Reading side chain changes in a minibinder against Cmr5

The binder covers a largely helical surface of its target, where aromatic and aliphatic side chains lie among charged ones. That target is the CRISPR type III-B/RAMP module-associated protein Cmr5 from Bacillota, and the binder has 64 residues in three helices. All structures and outcomes here are computed, so any gain or loss in binding is a prediction that has not been measured.

Target sequence: MSTEVEGIRLGIENGRAKYAFETVDEFVSNNRQQDKRLKEYRSYVKKLPAMIQVNGLGQTLAFCFAKGDQYRELYNQIEGWVKEKQPELLTRYSEANEMEFVQIVVSMNSNDYRIVSREVLALLDWMRRFADGLIRDQKSPDKFIDTQG

Starting binder sequence: MSEELEYYKKEFKQSDFDLIQLFYKKLNQLESEYIKSGGSEEDEERLESFFKVAKSIYMEIKNQ

Modelled complex:
């Protein structure tokens, strides 16, 4: 089986959770008193994985870019991760002109597109968890922190 | 104490250790905010929510 794919995944996995935590924490800290924006962000980050699996990464990114609001924030955070951790992947498809991130993604061959899609889904899984932890639950009936001691 | 830190460095990959340190730093920040607020319900809920998720993720990392 391909050792090259495993090596890429292992390298990418280093730092993914750290980036996810830092980018979600930055958004929450910048919007501390904006309850509606925080709840929208938390809700939207939970919806993106299903949207990607149903409609594909390219369509989901185009939707997020066009929709604006917290969807655009999530688009920007995804772009930042891919640009920071996989710049060579993006430069492979980036021609002489400045292209939007979604334009680059839809230009990828099938193999690279699937790799980026998996990478984005893995990022969103971490981001979703950190959004849950950093943005208040209004009514959480159970605390899995043991209060008996 | 550096003894606990050296244990964690031995038992975890560097990236997992970095994430655990971020959890610790954030928990300390949220605890400080809770104390400064006089124990407000808003800050208590933030602290509890983050702790639940951090503990869950820590256990996943530990059991890899």
């Amino acid at each position: 089986m391909s050792t090259e794919v495993e090596g890429i995944r292992l390298g990418i996995e280093n730092g993914r959770a750290k980036y996810a935590f830092e980018t979600v924490d930055e958004f929450v800290s910048n919007n501390r008193q904006q309850d509606k924006r925080l709840k929208e962000y938390r809700s939207y980050v939970k919806k993106l994985p299903a949207m990607i699996q149903v409609n594909g990464l390219g369509q989901t990114l185009a939707f997020c870019f066009a929709k604006g609001d917290q969807y655009r924030e999530l688009y920007n955070q995804i772009e930042g991760w891919v640009k920071e951790k996989q710049p060579e992947l993006l430069t492979r498809y980036s021609e002489a002109n400045e292209m939007e991130f979604v334009q680059i993604v839809v230009s990828m061959n099938s193999n690279d597109y699937r790799i980026v899609s998996r990478e984005v889904l893995a990022l969103l899984d971490w981001m979703r968890r950190f959004a849950d932890g950093l943005i208040r639950d209004q009514k959480s009936p159970d605390k899995f922190i043991d209060t008996q001691g | 104490m550096s003894e606990e830190l050296e244990y964690y460095k031995k038992e975890f990959k560097q990236s997992d250790f970095d994430l655990i340190q971020l959890f610790y730093k954030k928990l300390n920040q949220l605890e400080s905010e809770y104390i400064k607020s006089g124990g407000s319900e808003e800050d208590e809920e933030r602290l509890e929510s983050f702790f639940k998720v951090a503990k869950s993720i820590y256990m996943e990392i530990k059991n890899q």

Every change is made in the binder, on the running best, which is at first the starting design. A mutant's changes carry forward only if it becomes the running best.

What follows from changing lysine 26 to methionine, glutamate 45 to proline and isoleucine 57 to tryptophan? The modelled interaction gets weaker, with no reliable placement for the binder. Lys26, in helix 2, lay against target Phe21 and Leu134 and formed a salt bridge with target Asp25, which methionine cannot do. In helix 3, Glu45 touched target Arg136, and Ile57 met target Trp126, Arg129 and Phe130. Lost charge, a helix-breaking proline or added bulk could each be responsible.

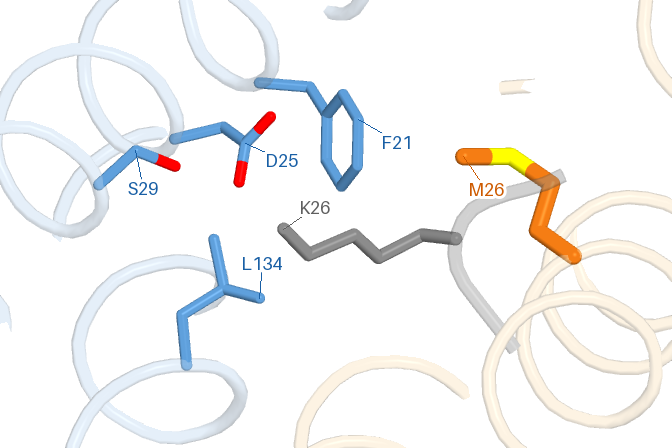
Lysine 26 to methionine, overlaid on the earlier pose near target Phe21, Asp25 and Leu134, with the old side chain gray, the new orange and target residues blue. Each close-up shows one of several predicted models, with close polar atoms joined by dashes; the text follows the consensus of the predictions, so the two can differ.

How do arginine 46 to lysine, serine 49 to alanine and phenylalanine 50 to threonine fare in helix 3? They are predicted to impair binding, and the pose becomes uncertain. Arg46 leaned on target Arg136, while Ser49 only grazed the surface. Phe50 nestled against target Phe21, Gly133 and Leu134, so losing its ring is a plausible cause, though not an isolated one.

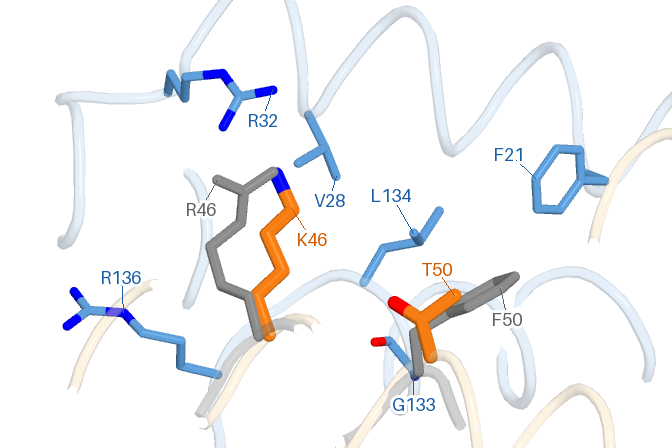
Arginine 46 to lysine and phenylalanine 50 to threonine, overlaid on the earlier pose near target Phe21, Arg32, Leu134 and Arg136.

What does serine 49 to glycine do alone? The modelled interaction gets much stronger, making this the running best. Glycine merely brushes target Gly133 and Arg136, but the binder shifts. Its Ser15 reaches target Ile12, Val53 meets target Phe130, and Ser56 hydrogen-bonds to target Arg129. In exchange, binder Leu19 leaves target Trp126 and binder Glu42 leaves target Arg136. The gain seems to come from this reseating.

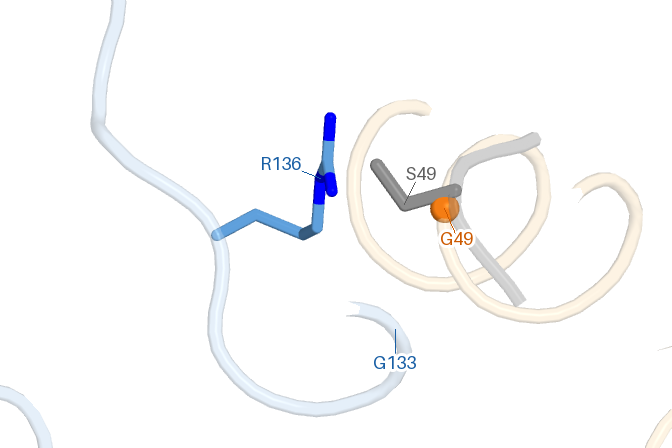
Serine 49 to glycine near target Gly133 and Arg136, with the old binder overlaid on the new pose.

What about phenylalanine 12 to tyrosine, in helix 1? The mutant is superior by the score and becomes the running best. Phe12 touched target Glu13, whereas the more polar tyrosine has no lasting partner, and binder Glu41 loses target Lys139. These contacts do not explain the gain.

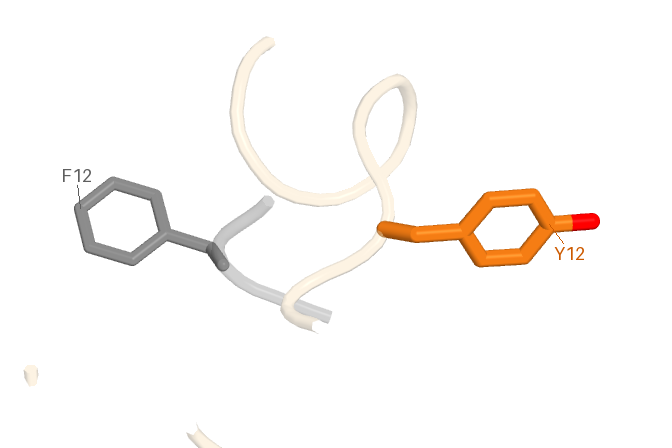
Phenylalanine 12 to tyrosine, with the old binder overlaid on the new pose and no target residue close enough to draw.

How does glycine 49 to asparagine compare? It is predicted to impair binding severely, leaving no dependable pose. Glycine sat lightly against target Gly133. A short amide may fit awkwardly so near the target backbone, though that need not hold for other side chains.

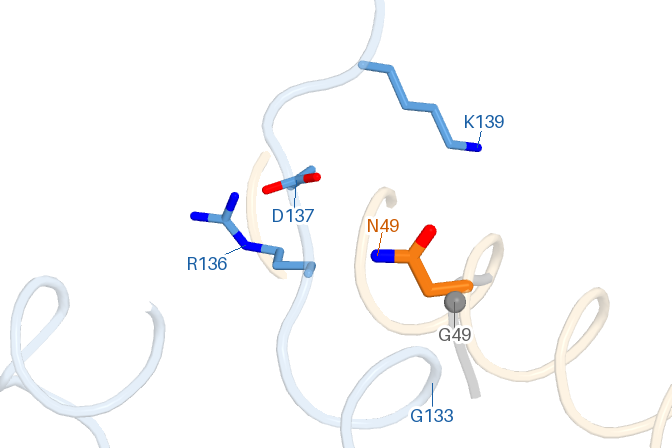
Glycine 49 to asparagine, overlaid on the earlier pose near target Gly133, Arg136 and Asp137.

What happens with aspartate 18 to glutamate, in helix 2? The modelled interaction gets much weaker, and the binder's position is unresolved. Asp18 had no regular target partner and the charge is unchanged, so the contacts offer no explanation.

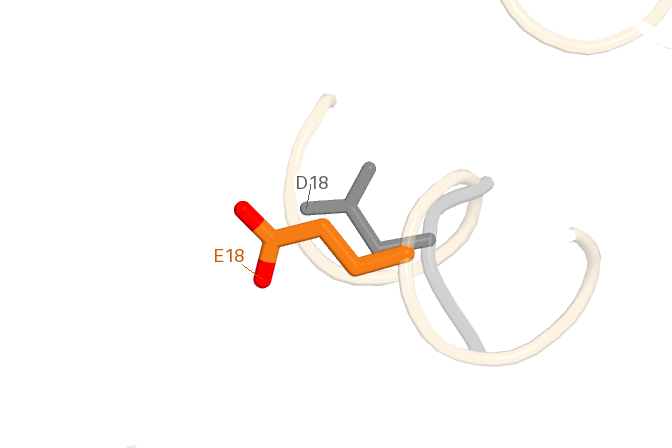
Aspartate 18 to glutamate, with no target residue close enough to draw.

Where do aspartate 43 to tyrosine, glutamate 45 to glutamine and glycine 49 to serine lead? This helix 3 mutant is far inferior by the score. Tyr43 gives up the salt bridge to target Arg32, and Gln45 gives up the one to target Arg136, which it now only skims. Ser49 hydrogen-bonds to the backbone of target Asp132 and Gly133, apparently without making up for the lost charge pairing.

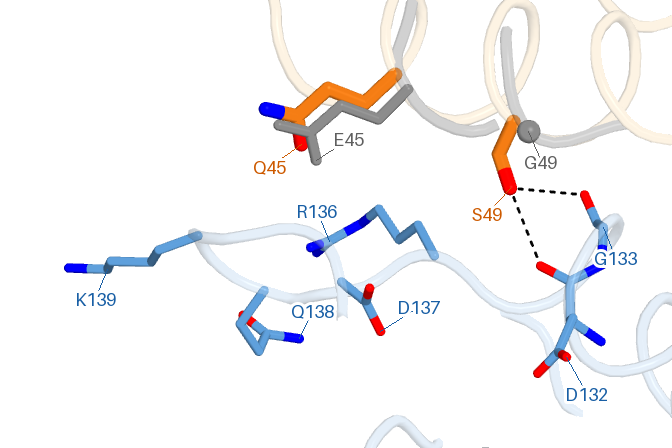
Glutamate 45 to glutamine and glycine 49 to serine near target Asp132, Gly133 and Arg136.

And phenylalanine 17 to histidine with aspartate 18 to glutamate and glutamate 45 to glutamine? Together they are predicted to improve binding and become the running best. The pose shifts. His17, in the loop before helix 2, grazes target Arg9, and the longer Glu18 forms a salt bridge with target Lys18. Gln45 stays against target Arg136 without the charge pairing, while binder Met1 and Glu48 pick up target Phe144. Since Glu18 fared badly alone, its value seems to depend on context, and no single change can take the credit.

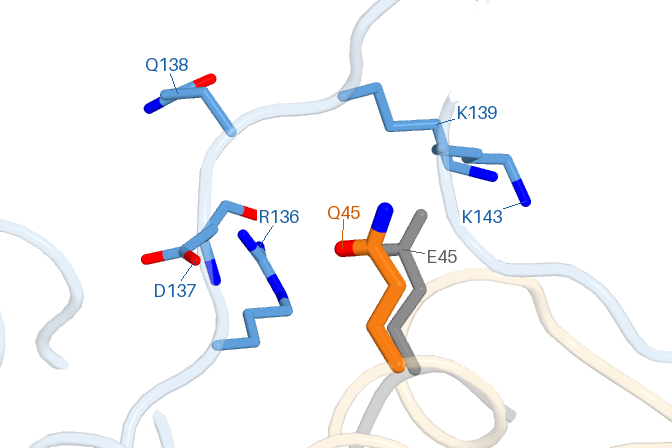
Glutamate 45 to glutamine near target Arg136, Asp137 and Gln138.

What comes of phenylalanine 23 to arginine, glutamate 33 to isoleucine and glutamate 42 to arginine? The modelled interaction gets far weaker, with no trustworthy pose. In helix 2, Phe23 lay against target Phe21 and Phe130, and Glu33 paired with target Arg32. Glu42, in helix 3, touched target Arg136. Putting a charge among aromatic rings and removing acids beside arginines could both hurt.

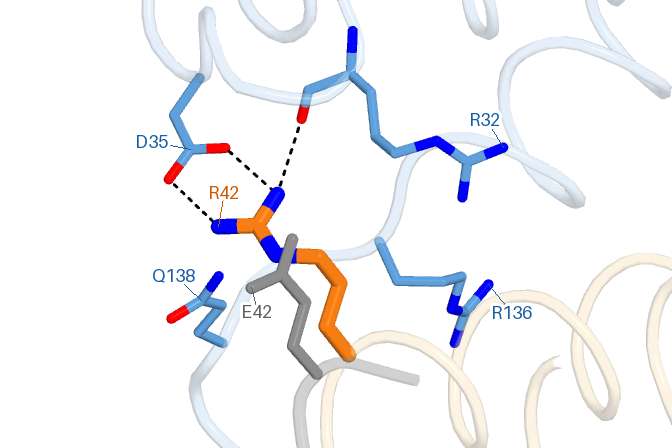
Glutamate 42 to arginine near target Arg32, Asp35 and Arg136.

What is the effect of glutamate 42 to arginine, aspartate 43 to arginine and glutamate 48 to alanine? Predicted binding is about the same, so the running best stands. Arg42 trades target Arg136 for a salt bridge with target Asp35, while Arg43 turns a salt bridge with target Arg32 into a meeting of like charges. These effects may cancel. Ala48 keeps the contact with target Phe144.

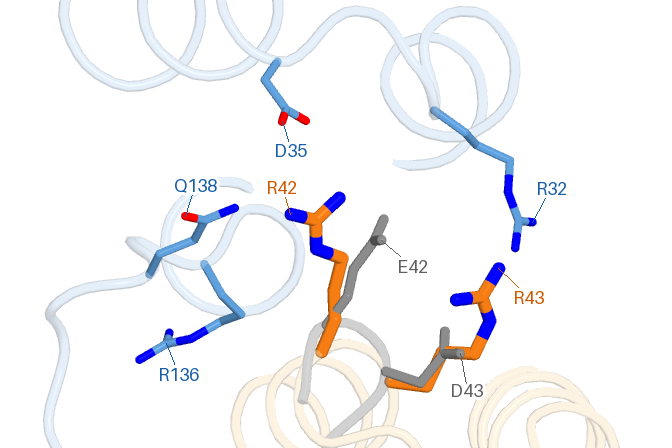
Glutamate 42 and aspartate 43 to arginine near target Arg32, Asp35 and Arg136.

How do methionine 1 to phenylalanine, phenylalanine 23 to leucine and glycine 49 to serine perform? The mutant is inferior by the score. Binder residues 1 and 48 lose target Phe144. Leu23 keeps target Phe130 but loses target Phe21, perhaps for lack of a broad ring. Ser49 again bonds to the backbone of target Asp132 and Gly133, and again the design gains nothing overall.

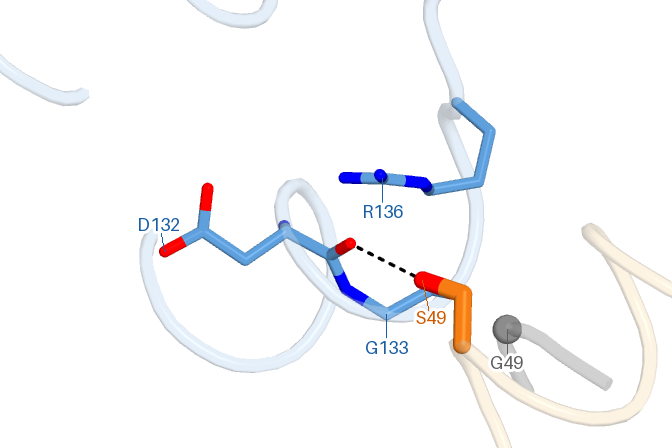
Glycine 49 to serine near target Asp132, Gly133 and Arg136.

What of methionine 1 to leucine, glutamate 33 to glycine and isoleucine 61 to proline? They are predicted to impair binding greatly, and no convincing pose emerges. Met1 touched target Phe144, Glu33 paired with target Arg32, and Ile61, late in helix 3, met target Ile12. Glycine and proline may loosen their helices as well as disrupting those contacts.

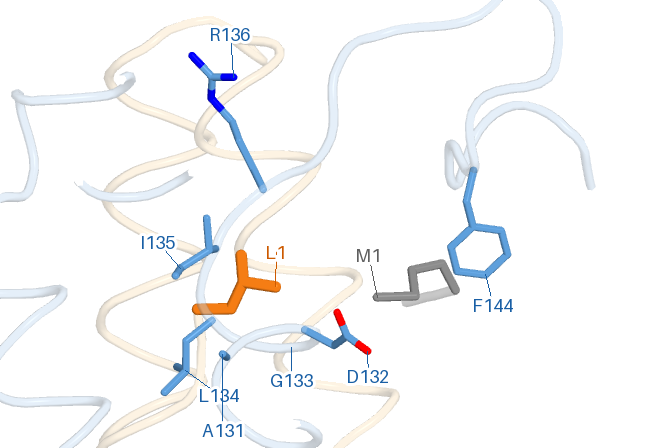
Methionine 1 to leucine, overlaid on the earlier pose near target Ile135, Arg136 and Phe144.

What do serine 2 to glycine, glutamate 18 to phenylalanine and glutamate 60 to tyrosine bring? The modelled interaction gets much weaker. Gly2 drops a hydrogen bond to target Asp146, and the salt bridges from Glu18 to target Lys18 and from Glu60, in helix 3, to target Arg129 disappear. The binder moves, with Phe18 meeting target Phe63 and Tyr60 meeting target Val106 and Tyr113. The acids may have helped hold it in place.

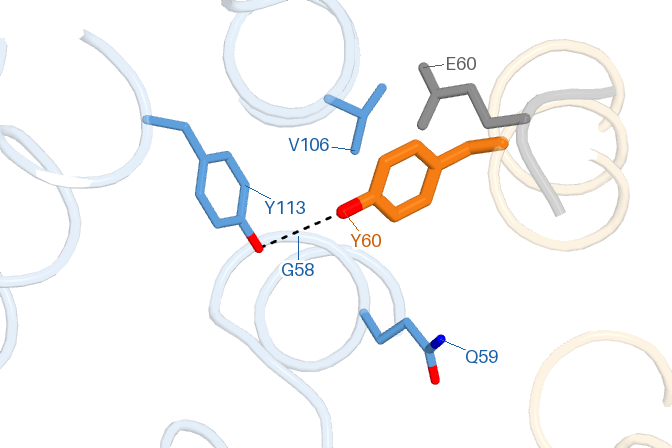
Glutamate 60 to tyrosine near target Val106 and Tyr113, with the old binder overlaid on the new pose.

How does phenylalanine 50 to proline turn out? By the score it is far inferior, and its placement is uncertain. Phe50 rested on target Phe21 and Leu134 and made a backbone hydrogen bond with target Gly133. Proline lacks both the aromatic ring and a backbone NH, and probably distorts helix 3.

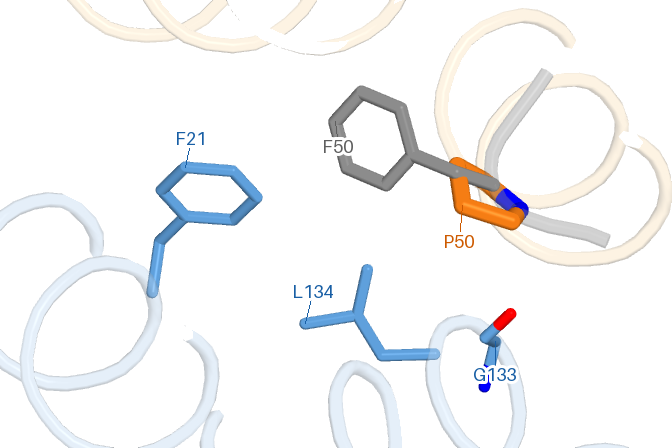
Phenylalanine 50 to proline near target Phe21, Gly133 and Leu134.

What results from phenylalanine 23 to tyrosine, glutamate 33 to arginine and glutamate 48 to lysine? Predicted binding is heavily impaired. Tyr23 retains target Phe130 but loses target Phe21. Arg33 puts a positive charge against target Arg32, where there was a salt bridge, and Lys48 lets go of target Phe144.

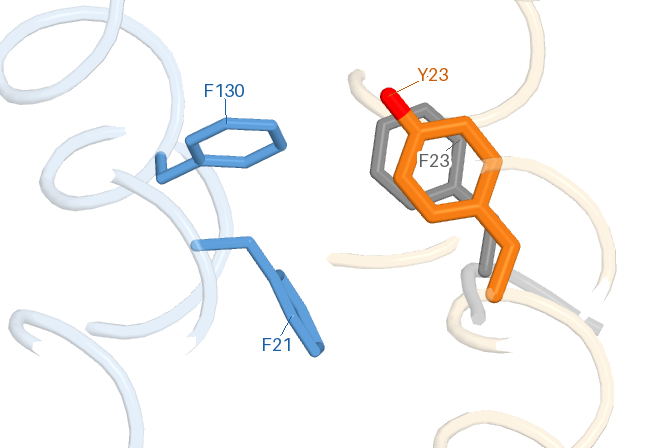
Phenylalanine 23 to tyrosine near target Phe21 and Phe130.

What does phenylalanine 23 to tyrosine do by itself? The modelled interaction again gets far weaker, so this change suffices for a large loss. The ring once more loses target Phe21, binder Met1 and Glu48 lose target Phe144, and binder Ser56 no longer bonds to target Arg129. The hydroxyl probably suits this nonpolar spot poorly and unsettles the wider interface.

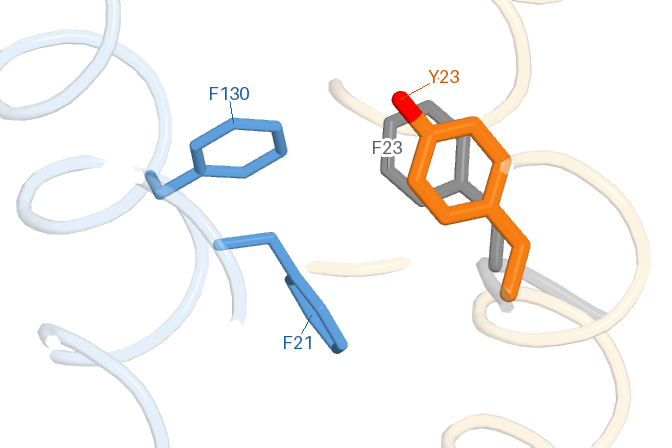
Phenylalanine 23 to tyrosine as a lone change, near target Phe21 and Phe130.

What happens with lysine 9 to methionine, tyrosine 12 to methionine and glycine 49 to glutamate? The mutant is superior by the score and becomes the running best. Neither helix 1 position holds a target contact before or after. Glu49 lies along target Arg136 and hydrogen-bonds to the backbone of target Asp137, as binder Gln45 now does too, while the contacts with target Phe144 vanish. Glutamate's reach and charge plausibly suit this arginine-bearing loop, but the methionines may also contribute.

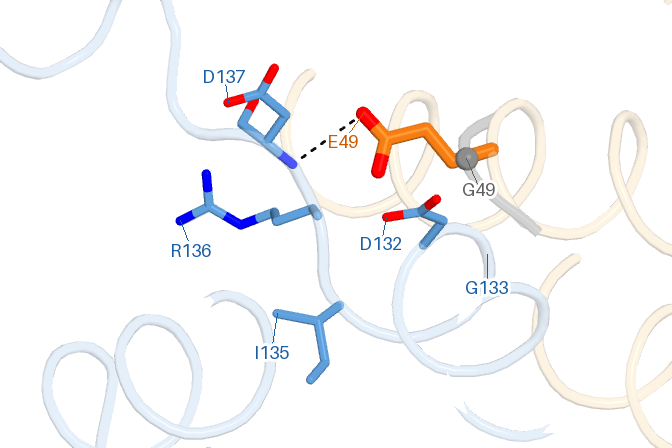
Glycine 49 to glutamate near target Gly133, Arg136 and Asp137.

This mutant is the best overall, with a confidently modelled interface and predicted binding far stronger than at the start. It carries Met9, Met12, His17, Glu18, Gln45 and Glu49.

Final binder sequence: MSEELEYYMKEMKQSDHELIQLFYKKLNQLESEYIKSGGSEEDEQRLEEFFKVAKSIYMEIKNQ

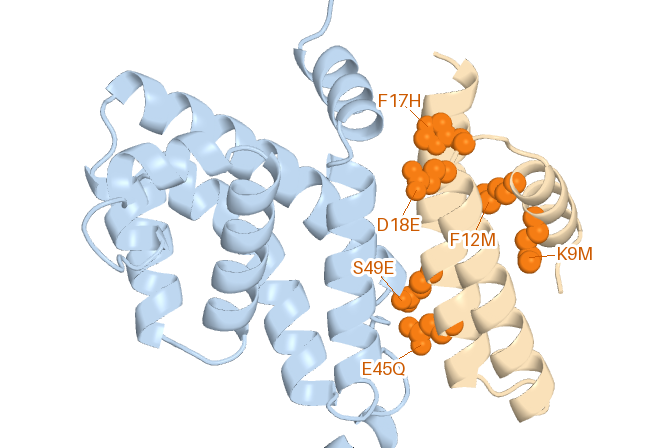
The final complex, with the target pale blue, the binder pale orange and side chains that differ from the start as orange spheres.

The predictions favor a nonpolar core of binder Phe23, Phe50 and Ile57 over target Phe21, Trp126, Phe130 and Leu134. Phenylalanine is the best supported choice at 23, where even tyrosine is costly. Around this core, the best model pairs binder Glu18 with target Lys18, Lys26 with target Asp25, Glu33 with target Arg32, and Glu60 with target Arg129, although these pairings are mostly tested in combination. Binder position 49 is selective: glycine does well, as does glutamate alongside other changes, while serine and asparagine fare worse. Positions 42 and 48 appear more forgiving. The predictions argue against prolines in helix 3, polar groups in the aromatic core, and removing the acid at 33.